Point mutations in a minibinder against a YlxR family protein

Target, a YlxR family protein from Aeromicrobium (possibly a single domain of it): MAVLRTCIGCRSRADKTTLVRLVATGGPSAWVVTPDERGSLPGRGAHLHPDPRCLEQARRRRAFGRALRVEGPLDTGPLDALAETWNSPE

Starting minibinder, 69 residues: SRRERVLIKALEYIYRRVKKEIERNGGTDSAEARQLMAPLESIINDPYYQYKRPIYARSAKRMLEELRQ

Modelled complex:
Amino acid sequence: MAVLRTCIGCRSRADKTTLVRLVATGGPSAWVVTPDERGSLPGRGAHLHPDPRCLEQARRRRAFGRALRVEGPLDTGPLDALAETWNSPE
Amino acid sequence: SRRERVLIKALEYIYRRVKKEIERNGGTDSAEARQLMAPLESIINDPYYQYKRPIYARSAKRMLEELRQ
Repeated sequence: MAVLRTCIGCRSRADKTTLVRLVATGGPSAWVVTPDERGSLPGRGAHLHPDPRCLEQARRRRAFGRALRVEGPLDTGPLDALAETWNSPE
Repeated sequence: SRRERVLIKALEYIYRRVKKEIERNGGTDSAEARQLMAPLESIINDPYYQYKRPIYARSAKRMLEELRQ
């Protein structure tokens, strides 16, 4: 049975296994968006297609803070690092 | 694997950010530093990563050891 989640970038529902789970770590003065492959990290999760277009859409709409239920500065830099290879020819 | 390389790159970003935060806070005892290190601890302690992603788990362990020195 497929477990569906909504991508916070494109807003489409997709199989959870095709999405990257994200949590916020750190806080309360500075949050870091942290990828969670295993799904074992504590906290509110958000899901995103491993696609630069979805990352861009989520940033433009400021979806990360809302989806992760956190206030204040939120560093999405780990997603830039992760995204470097999302469309790699390798 | 490509997936493992991608995961390690994201982990390196988190490591550098945690290192800066520890320097700002003057050590590893602050609540923020402990929260930022929690993902590393989770990876190290999870049998799934030890078995399926051994390079990723070893990288996380090395990073945590460096942060605690």

In the starting model, binder helix 1 lay against a target helix bearing Pro78, Leu82 and Glu84 and against the strand residues Val32 and Thr34. Binder helix 2 met target Thr25, Gly26 and Leu41, while helix 3 and its flanking loops engaged a charged target loop containing Glu37 and Arg38. All structures and effects described here were computed, and none was measured.

Trial 1. The Y13H mutation replaced a helix 1 tyrosine that hydrogen-bonded to target Asp75 and rested against Gly77 and Pro78. Introducing it into the binder left predicted affinity essentially unchanged, and the starting design remained the incumbent, or best design so far. Histidine made the same contacts, suggesting that either polar ring could serve here.

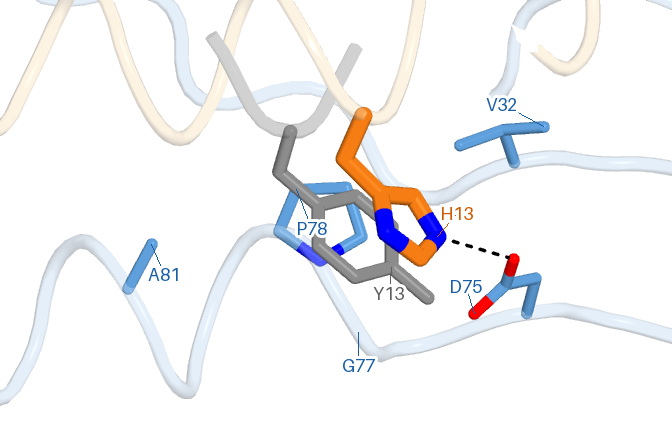
Y13H beside target Asp75, Gly77 and Pro78, with the old side chain in gray, the new one in orange and target residues in blue. Each close-up shows one of several predicted models, with close polar atoms joined by dashes; only those that persist from model to model count as bonds in the text.

Trial 2. R2L exchanged an arginine near the start of helix 1, in contact with target Ser88, for leucine. Relative to the incumbent, computed affinity was maintained, and the mutation was not kept. Leucine only grazed target Thr85 and Glu90, so this peripheral position seemed to contribute little.

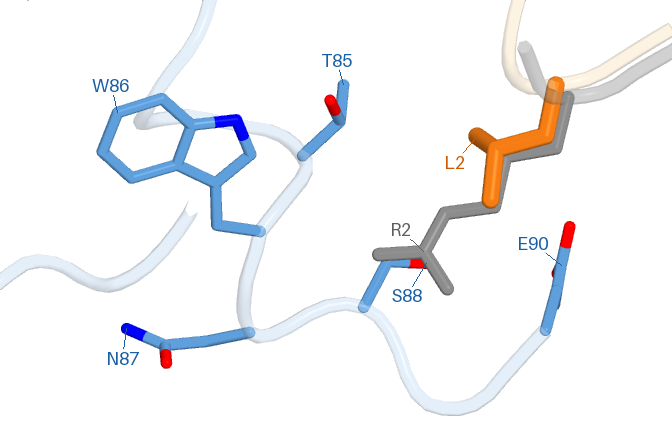
R2L with target Thr85, Ser88 and Glu90.

Trial 3. P39A put alanine in place of a helix 2 proline that lay against target Thr25, Thr34 and Leu41. The variant was predicted to bind more strongly and became the incumbent. Alanine scarcely reached target Leu41 and Pro42, but helix 1 gained contacts: binder Val6, Tyr13 and Val18 met target Ala81, Val32 and Gly26, respectively, while binder Leu36 left Gly26. Proline cannot donate a backbone hydrogen bond, and removing it may have let the helices settle more favorably.

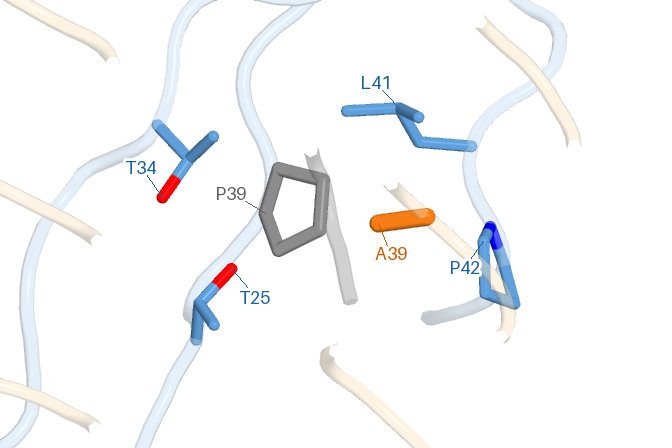
P39A with target Thr25, Thr34, Leu41 and Pro42.

Trial 4. L36I altered a helix 2 leucine that now had no persistent contact with the target. Introducing it left modelled affinity about the same, and the incumbent stood. Isoleucine likewise stayed clear of the target, which probably explained why swapping these isomers mattered little.

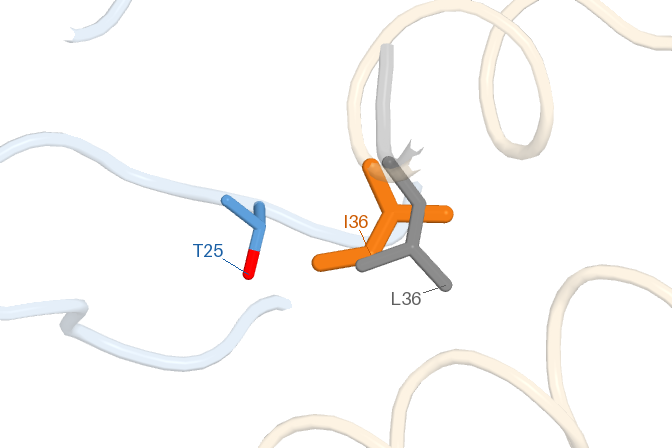
L36I near target Thr25.

Trial 5. Y48E substituted glutamate for a helix 3 tyrosine that leaned on target Glu37 and Arg38. Predicted affinity fell sharply relative to the incumbent, so tyrosine stayed. The variant could not be placed reliably on the target, leaving no new contacts to examine. Plausibly, the mutation removed a useful aromatic surface while bringing a negative charge close to target Glu37.

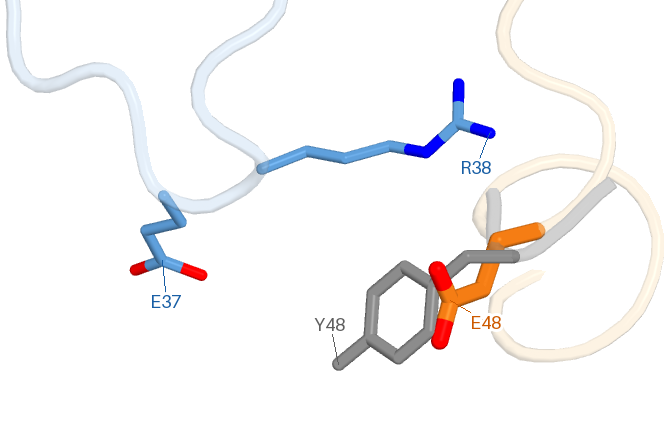
Y48E with target Glu37 and Arg38.

Trial 6. Y49W enlarged the next tyrosine of helix 3, which contacted target Glu37 and Arg38 and hydrogen-bonded to the Arg38 backbone. The variant was predicted to bind far less strongly and was discarded. No dependable binding geometry emerged, although one possible cause was that the bulky indole did not fit against this loop.

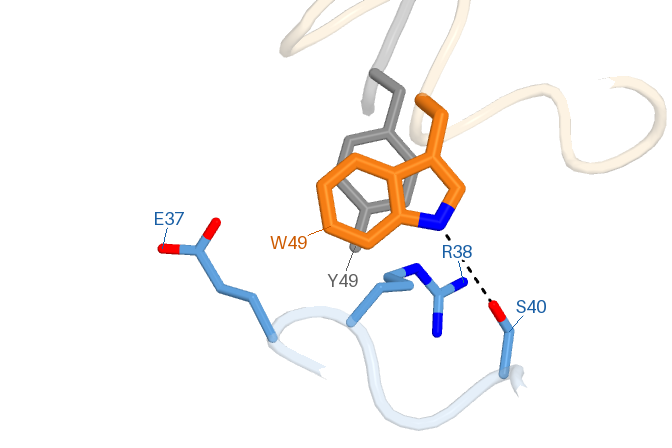
Y49W with target Glu37, Arg38 and Ser40.

Trial 7. I14Q changed a helix 1 isoleucine nestled among target Val32, Thr34 and Pro78. Introducing it greatly decreased computed affinity, and it was rejected. The binder's placement became uncertain; a longer side chain ending in an amide may have been hard to accommodate in this largely nonpolar patch.

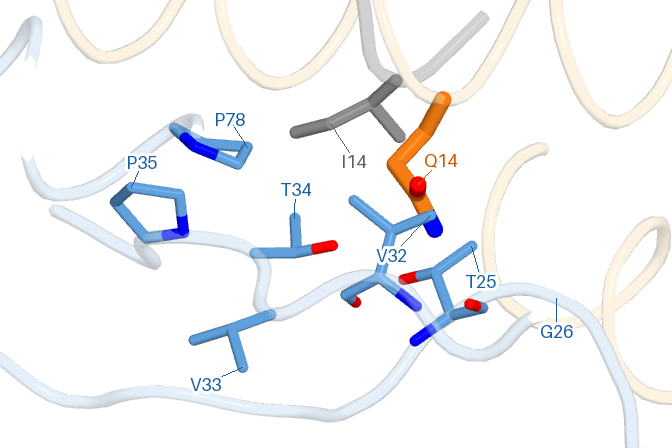
I14Q, superimposed on the earlier design's pose, with target Val32, Thr34 and Pro78.

Trial 8. D46Q neutralized a binder loop aspartate that formed a salt bridge with target Arg38. With the incumbent as reference, predicted affinity decreased steeply, and aspartate was retained. The modelled complex was too uncertain to interpret, but loss of the charge pair was a reasonable explanation.

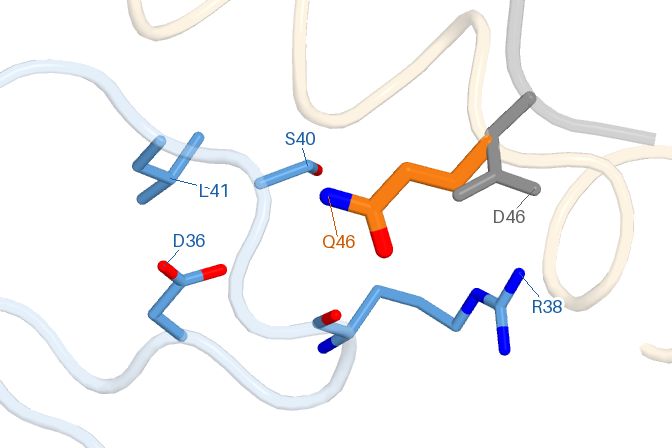
D46Q, superimposed on the earlier design's pose, with target Asp36, Arg38 and Ser40.

Trial 9. I14T placed threonine at the helix 1 position where isoleucine touched target Val32, Thr34 and Pro78. The variant was expected to bind more strongly and became the incumbent. Threonine lay against target Thr25 and hydrogen-bonded to it. Nearby packing was redistributed: binder Val6 and Ala10 gained target Pro35 and Thr34, for example, while binder Tyr13 lost Pro78. Unlike glutamine, threonine is short and shares isoleucine's β-branching, so it probably supplied a hydroxyl without crowding the site.

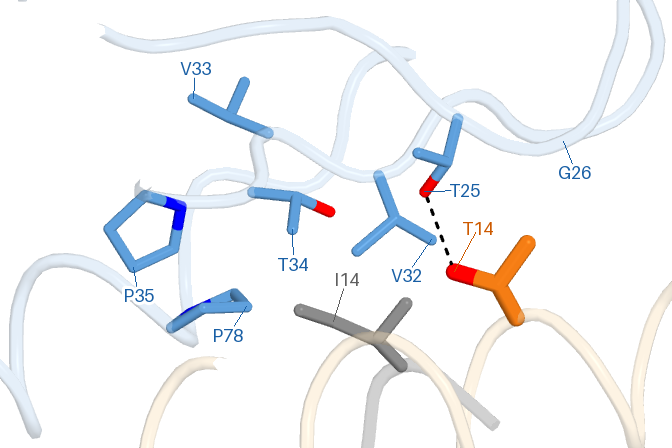
I14T with target Thr25, Val32, Thr34 and Pro78.

Trial 10. Q35N shortened a helix 2 glutamine that hydrogen-bonded to the backbone of target Ala24 and Gly26. Introducing it increased predicted affinity, and it was carried forward. Asparagine kept the bond to Gly26 and fitted against target Thr25 and Gly26, while binder Thr14 gained contact with target Val32. The shorter amide may have allowed the two surfaces to sit closer together.

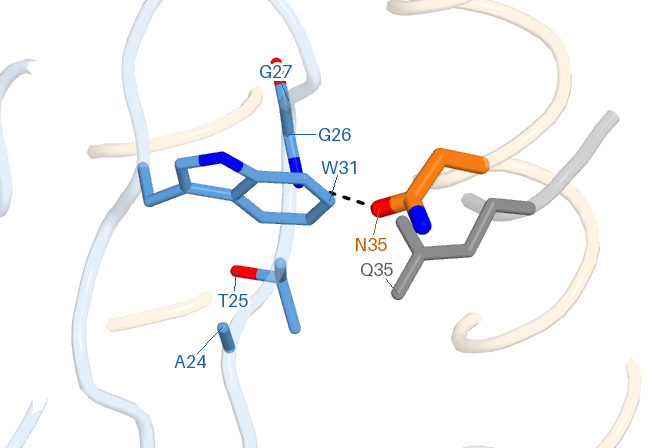
Q35N with target Ala24, Thr25 and Gly26.

Trial 11. D46Q was applied to the updated incumbent, whose Asp46 both paired with target Arg38 and hydrogen-bonded to Ser40. Computed affinity decreased, and the mutation was dropped. Glutamine preserved the hydrogen bond but lost the salt bridge, and binder Ser42 parted from target Leu41. The penalty was smaller than in trial 8, yet both results pointed to the value of a negative charge here.

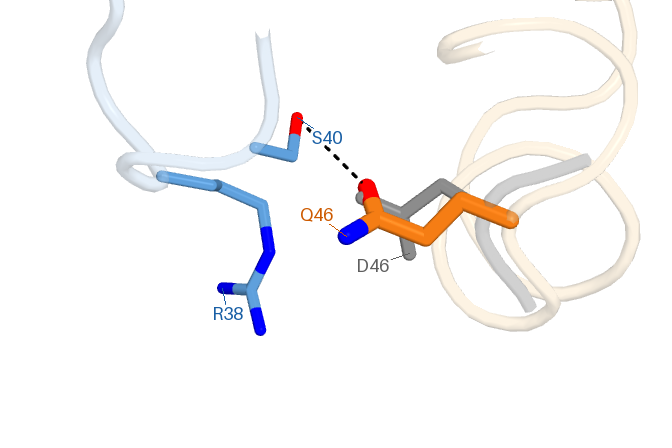
D46Q with target Arg38 and Ser40.

Trial 12. R17V replaced a helix 1 arginine that lay on target Val32 and formed a salt bridge with Asp75. The variant was predicted to bind more strongly and took over as incumbent. Valine retained only the Val32 contact, and binder Arg2 gained a hydrogen bond to the backbone of target Glu84. A compact nonpolar partner for Val32 was apparently worth more than a charge pair made by a long, flexible side chain.

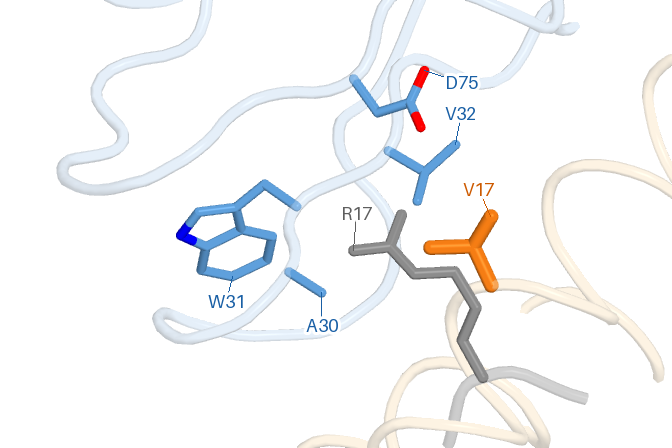
R17V with target Val32 and Asp75.

Trial 13. A38G removed a helix 2 methyl group that just brushed target Pro42. Introducing it left modelled affinity about the same, so alanine stayed. Glycine made no lasting contact, and binder Ser42 lost its hydrogen bond to the backbone of target Ser40. Neither interaction appeared decisive.

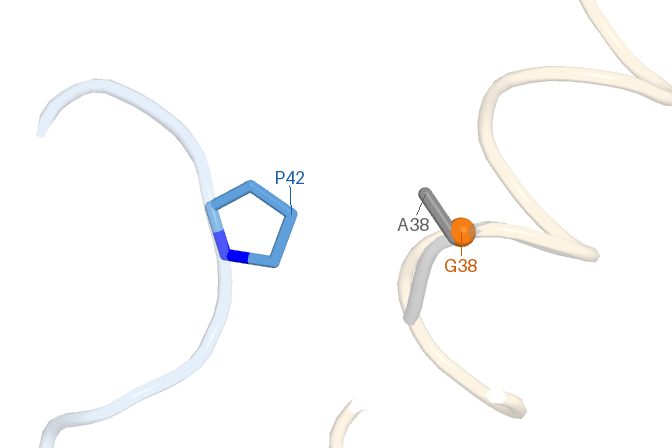
A38G near target Pro42.

Trial 14. R3D reversed the charge of a helix 1 arginine salt-bridged to target Glu37. Predicted affinity was maintained, and the incumbent was unchanged. Aspartate gave up the bridge and made only glancing contact with target Thr85. The bridge may have been dispensable because binder Arg53 also paired with Glu37.

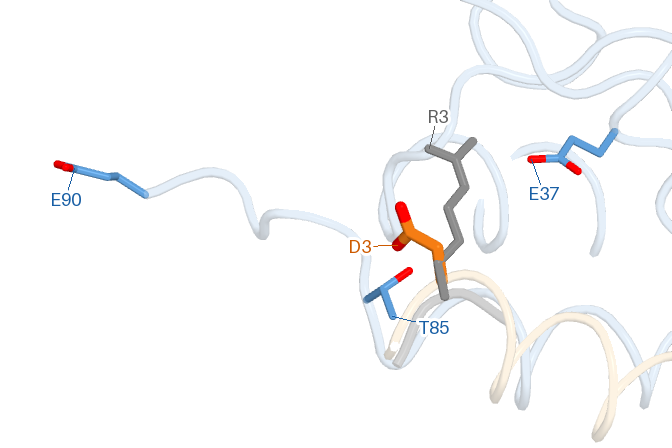
R3D with target Glu37, Thr85 and Glu90.

Trial 15. K9N put asparagine in place of a helix 1 lysine salt-bridged to target Glu84. The variant was expected to bind less strongly and was set aside. Asparagine hardly reached target Ala81, and binder Glu21 lost its contacts with target Ser29. The short, neutral side chain presumably lacked both the reach and the charge to engage Glu84.

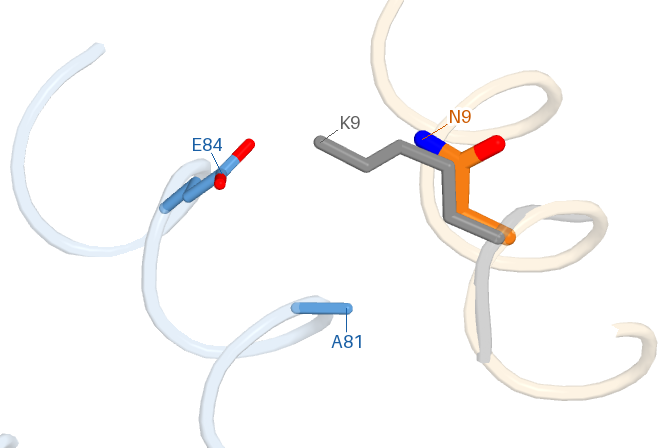
K9N with target Ala81 and Glu84.

Trial 16. T14Q lengthened the helix 1 threonine, which by now touched target Thr25 and Val32 and hydrogen-bonded to Thr34. Introducing it greatly decreased predicted affinity, and threonine was kept. Glutamine still touched Thr25 and Val32 and hydrogen-bonded to the side chain and backbone of Thr25, but the binder shifted. Among the losses was the salt bridge from binder Lys9 to target Glu84. Together with trial 7, this suggested that glutamine was too long for the position, even when it found polar partners.

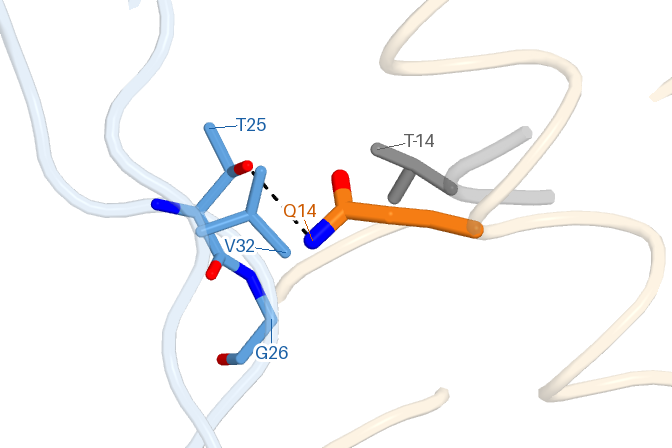
T14Q, with the old binder superimposed on the new pose, beside target Thr25, Gly26 and Val32.

Trial 17. A10W placed tryptophan where a helix 1 alanine met target Pro35 and Pro78. Computed affinity dropped far below that of the incumbent, which was retained. Tryptophan spread across target Val33, Thr34, Pro35, Pro78, Leu79 and Leu82 and hydrogen-bonded to the Val33 backbone. Although binder Arg3 also found new partners, binder Leu7, Lys9 and Tyr13 lost interactions with target Glu37, Glu84 and Gly77, respectively. The large ring probably acted as a wedge under helix 1.

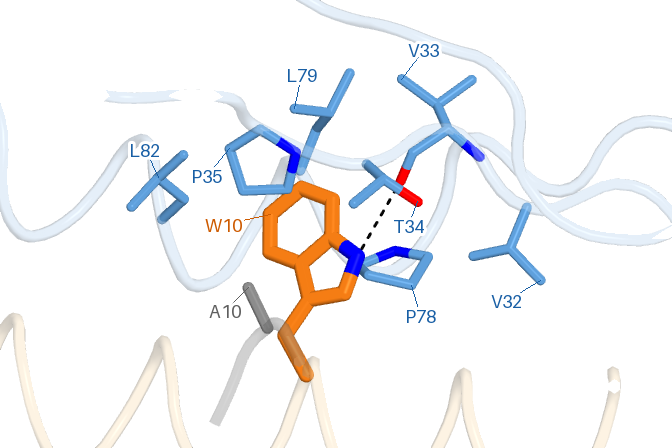
A10W with target Val33, Pro35, Pro78 and Leu82.

Trial 18. Y49E replaced the helix 3 tyrosine that rested on target Glu37 and Arg38 and bonded to the latter's backbone. The variant was predicted to bind about as strongly and was not adopted. Glutamate stayed against Arg38 without the hydrogen bond; binder Asp46 and Tyr48 lost some contacts, while binder Arg53 gained packing against target Glu37. The ring therefore seemed optional, consistent with excess bulk as the problem in trial 6, although that trial used an earlier incumbent.

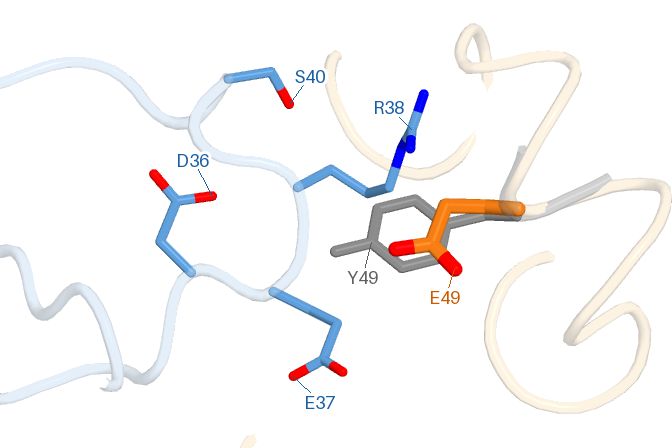
Y49E with target Glu37, Arg38 and Ser40.

Trial 19. A39M extended the helix 2 alanine that lightly touched target Leu41 and Pro42. Introducing it left predicted affinity essentially unchanged, and alanine remained. Methionine reached target Thr25, Thr34 and Leu41, as proline had, and binder Glu32 gained hydrogen bonds to target Gly27 and Ser29. These gains may have been offset as binder Tyr13 withdrew from target Val32, and binder Thr14 and Val18 lost packing on target Thr25. Since alanine and methionine both favor helices, the benefit in trial 3 probably came from removing proline.

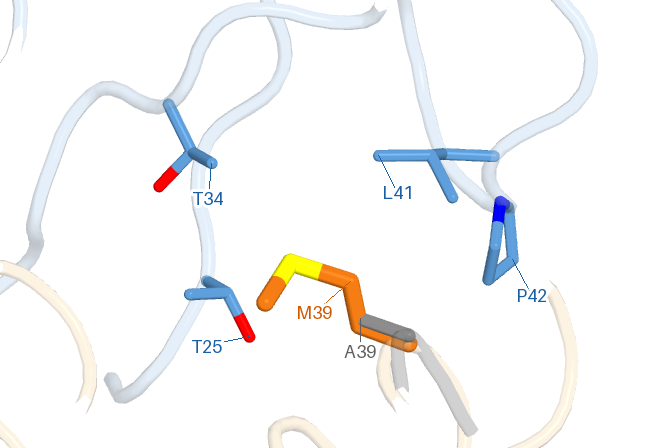
A39M with target Thr25, Thr34 and Leu41.

The best design overall was the incumbent established in trial 12. It carried I14T, R17V, Q35N and P39A, had a confidently modelled interface, and was predicted to bind far more strongly than the starting design.

Final sequence: SRRERVLIKALEYTYRVVKKEIERNGGTDSAEARNLMAALESIINDPYYQYKRPIYARSAKRMLEELRQ

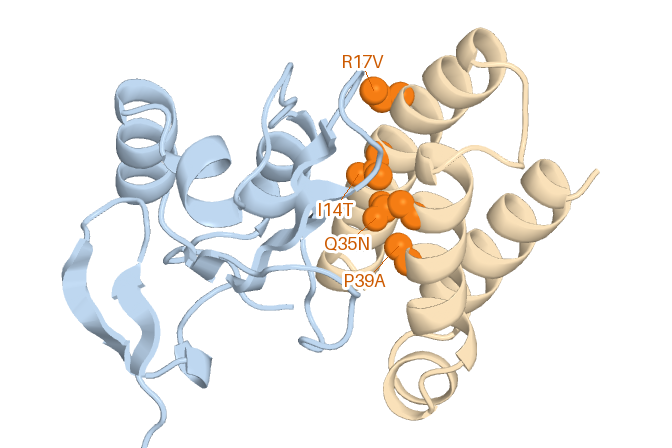
The whole final complex, with the target in pale blue, the binder in pale orange and side chains that differ from the start as orange spheres.

Against this target, the predictions favored compact side chains along the middle of binder helix 1: alanine at position 10 against target Pro35 and Pro78, threonine at 14 among target Thr25, Val32 and Thr34, and valine at 17 on target Val32. Position 13 accepted tyrosine or histidine as a hydrogen-bonding partner for target Asp75. In helix 2, they favored a short amide at 35, bonded to the backbone of target Gly26, and a helix-forming residue in place of proline at 39.

The predictions also favored keeping binder Lys9 opposite target Glu84, binder Asp46 opposite target Arg38, and the ring of binder Tyr48 against target Glu37 and Arg38, whereas the salt bridges from binder positions 3 and 17 were expendable. They argued against neutral amides at 9 and 46, glutamate at 48, glutamine at 14, and tryptophan at 10 or 49. Larger side chains that won local contacts at the expense of those along helix 1 brought no predicted benefit.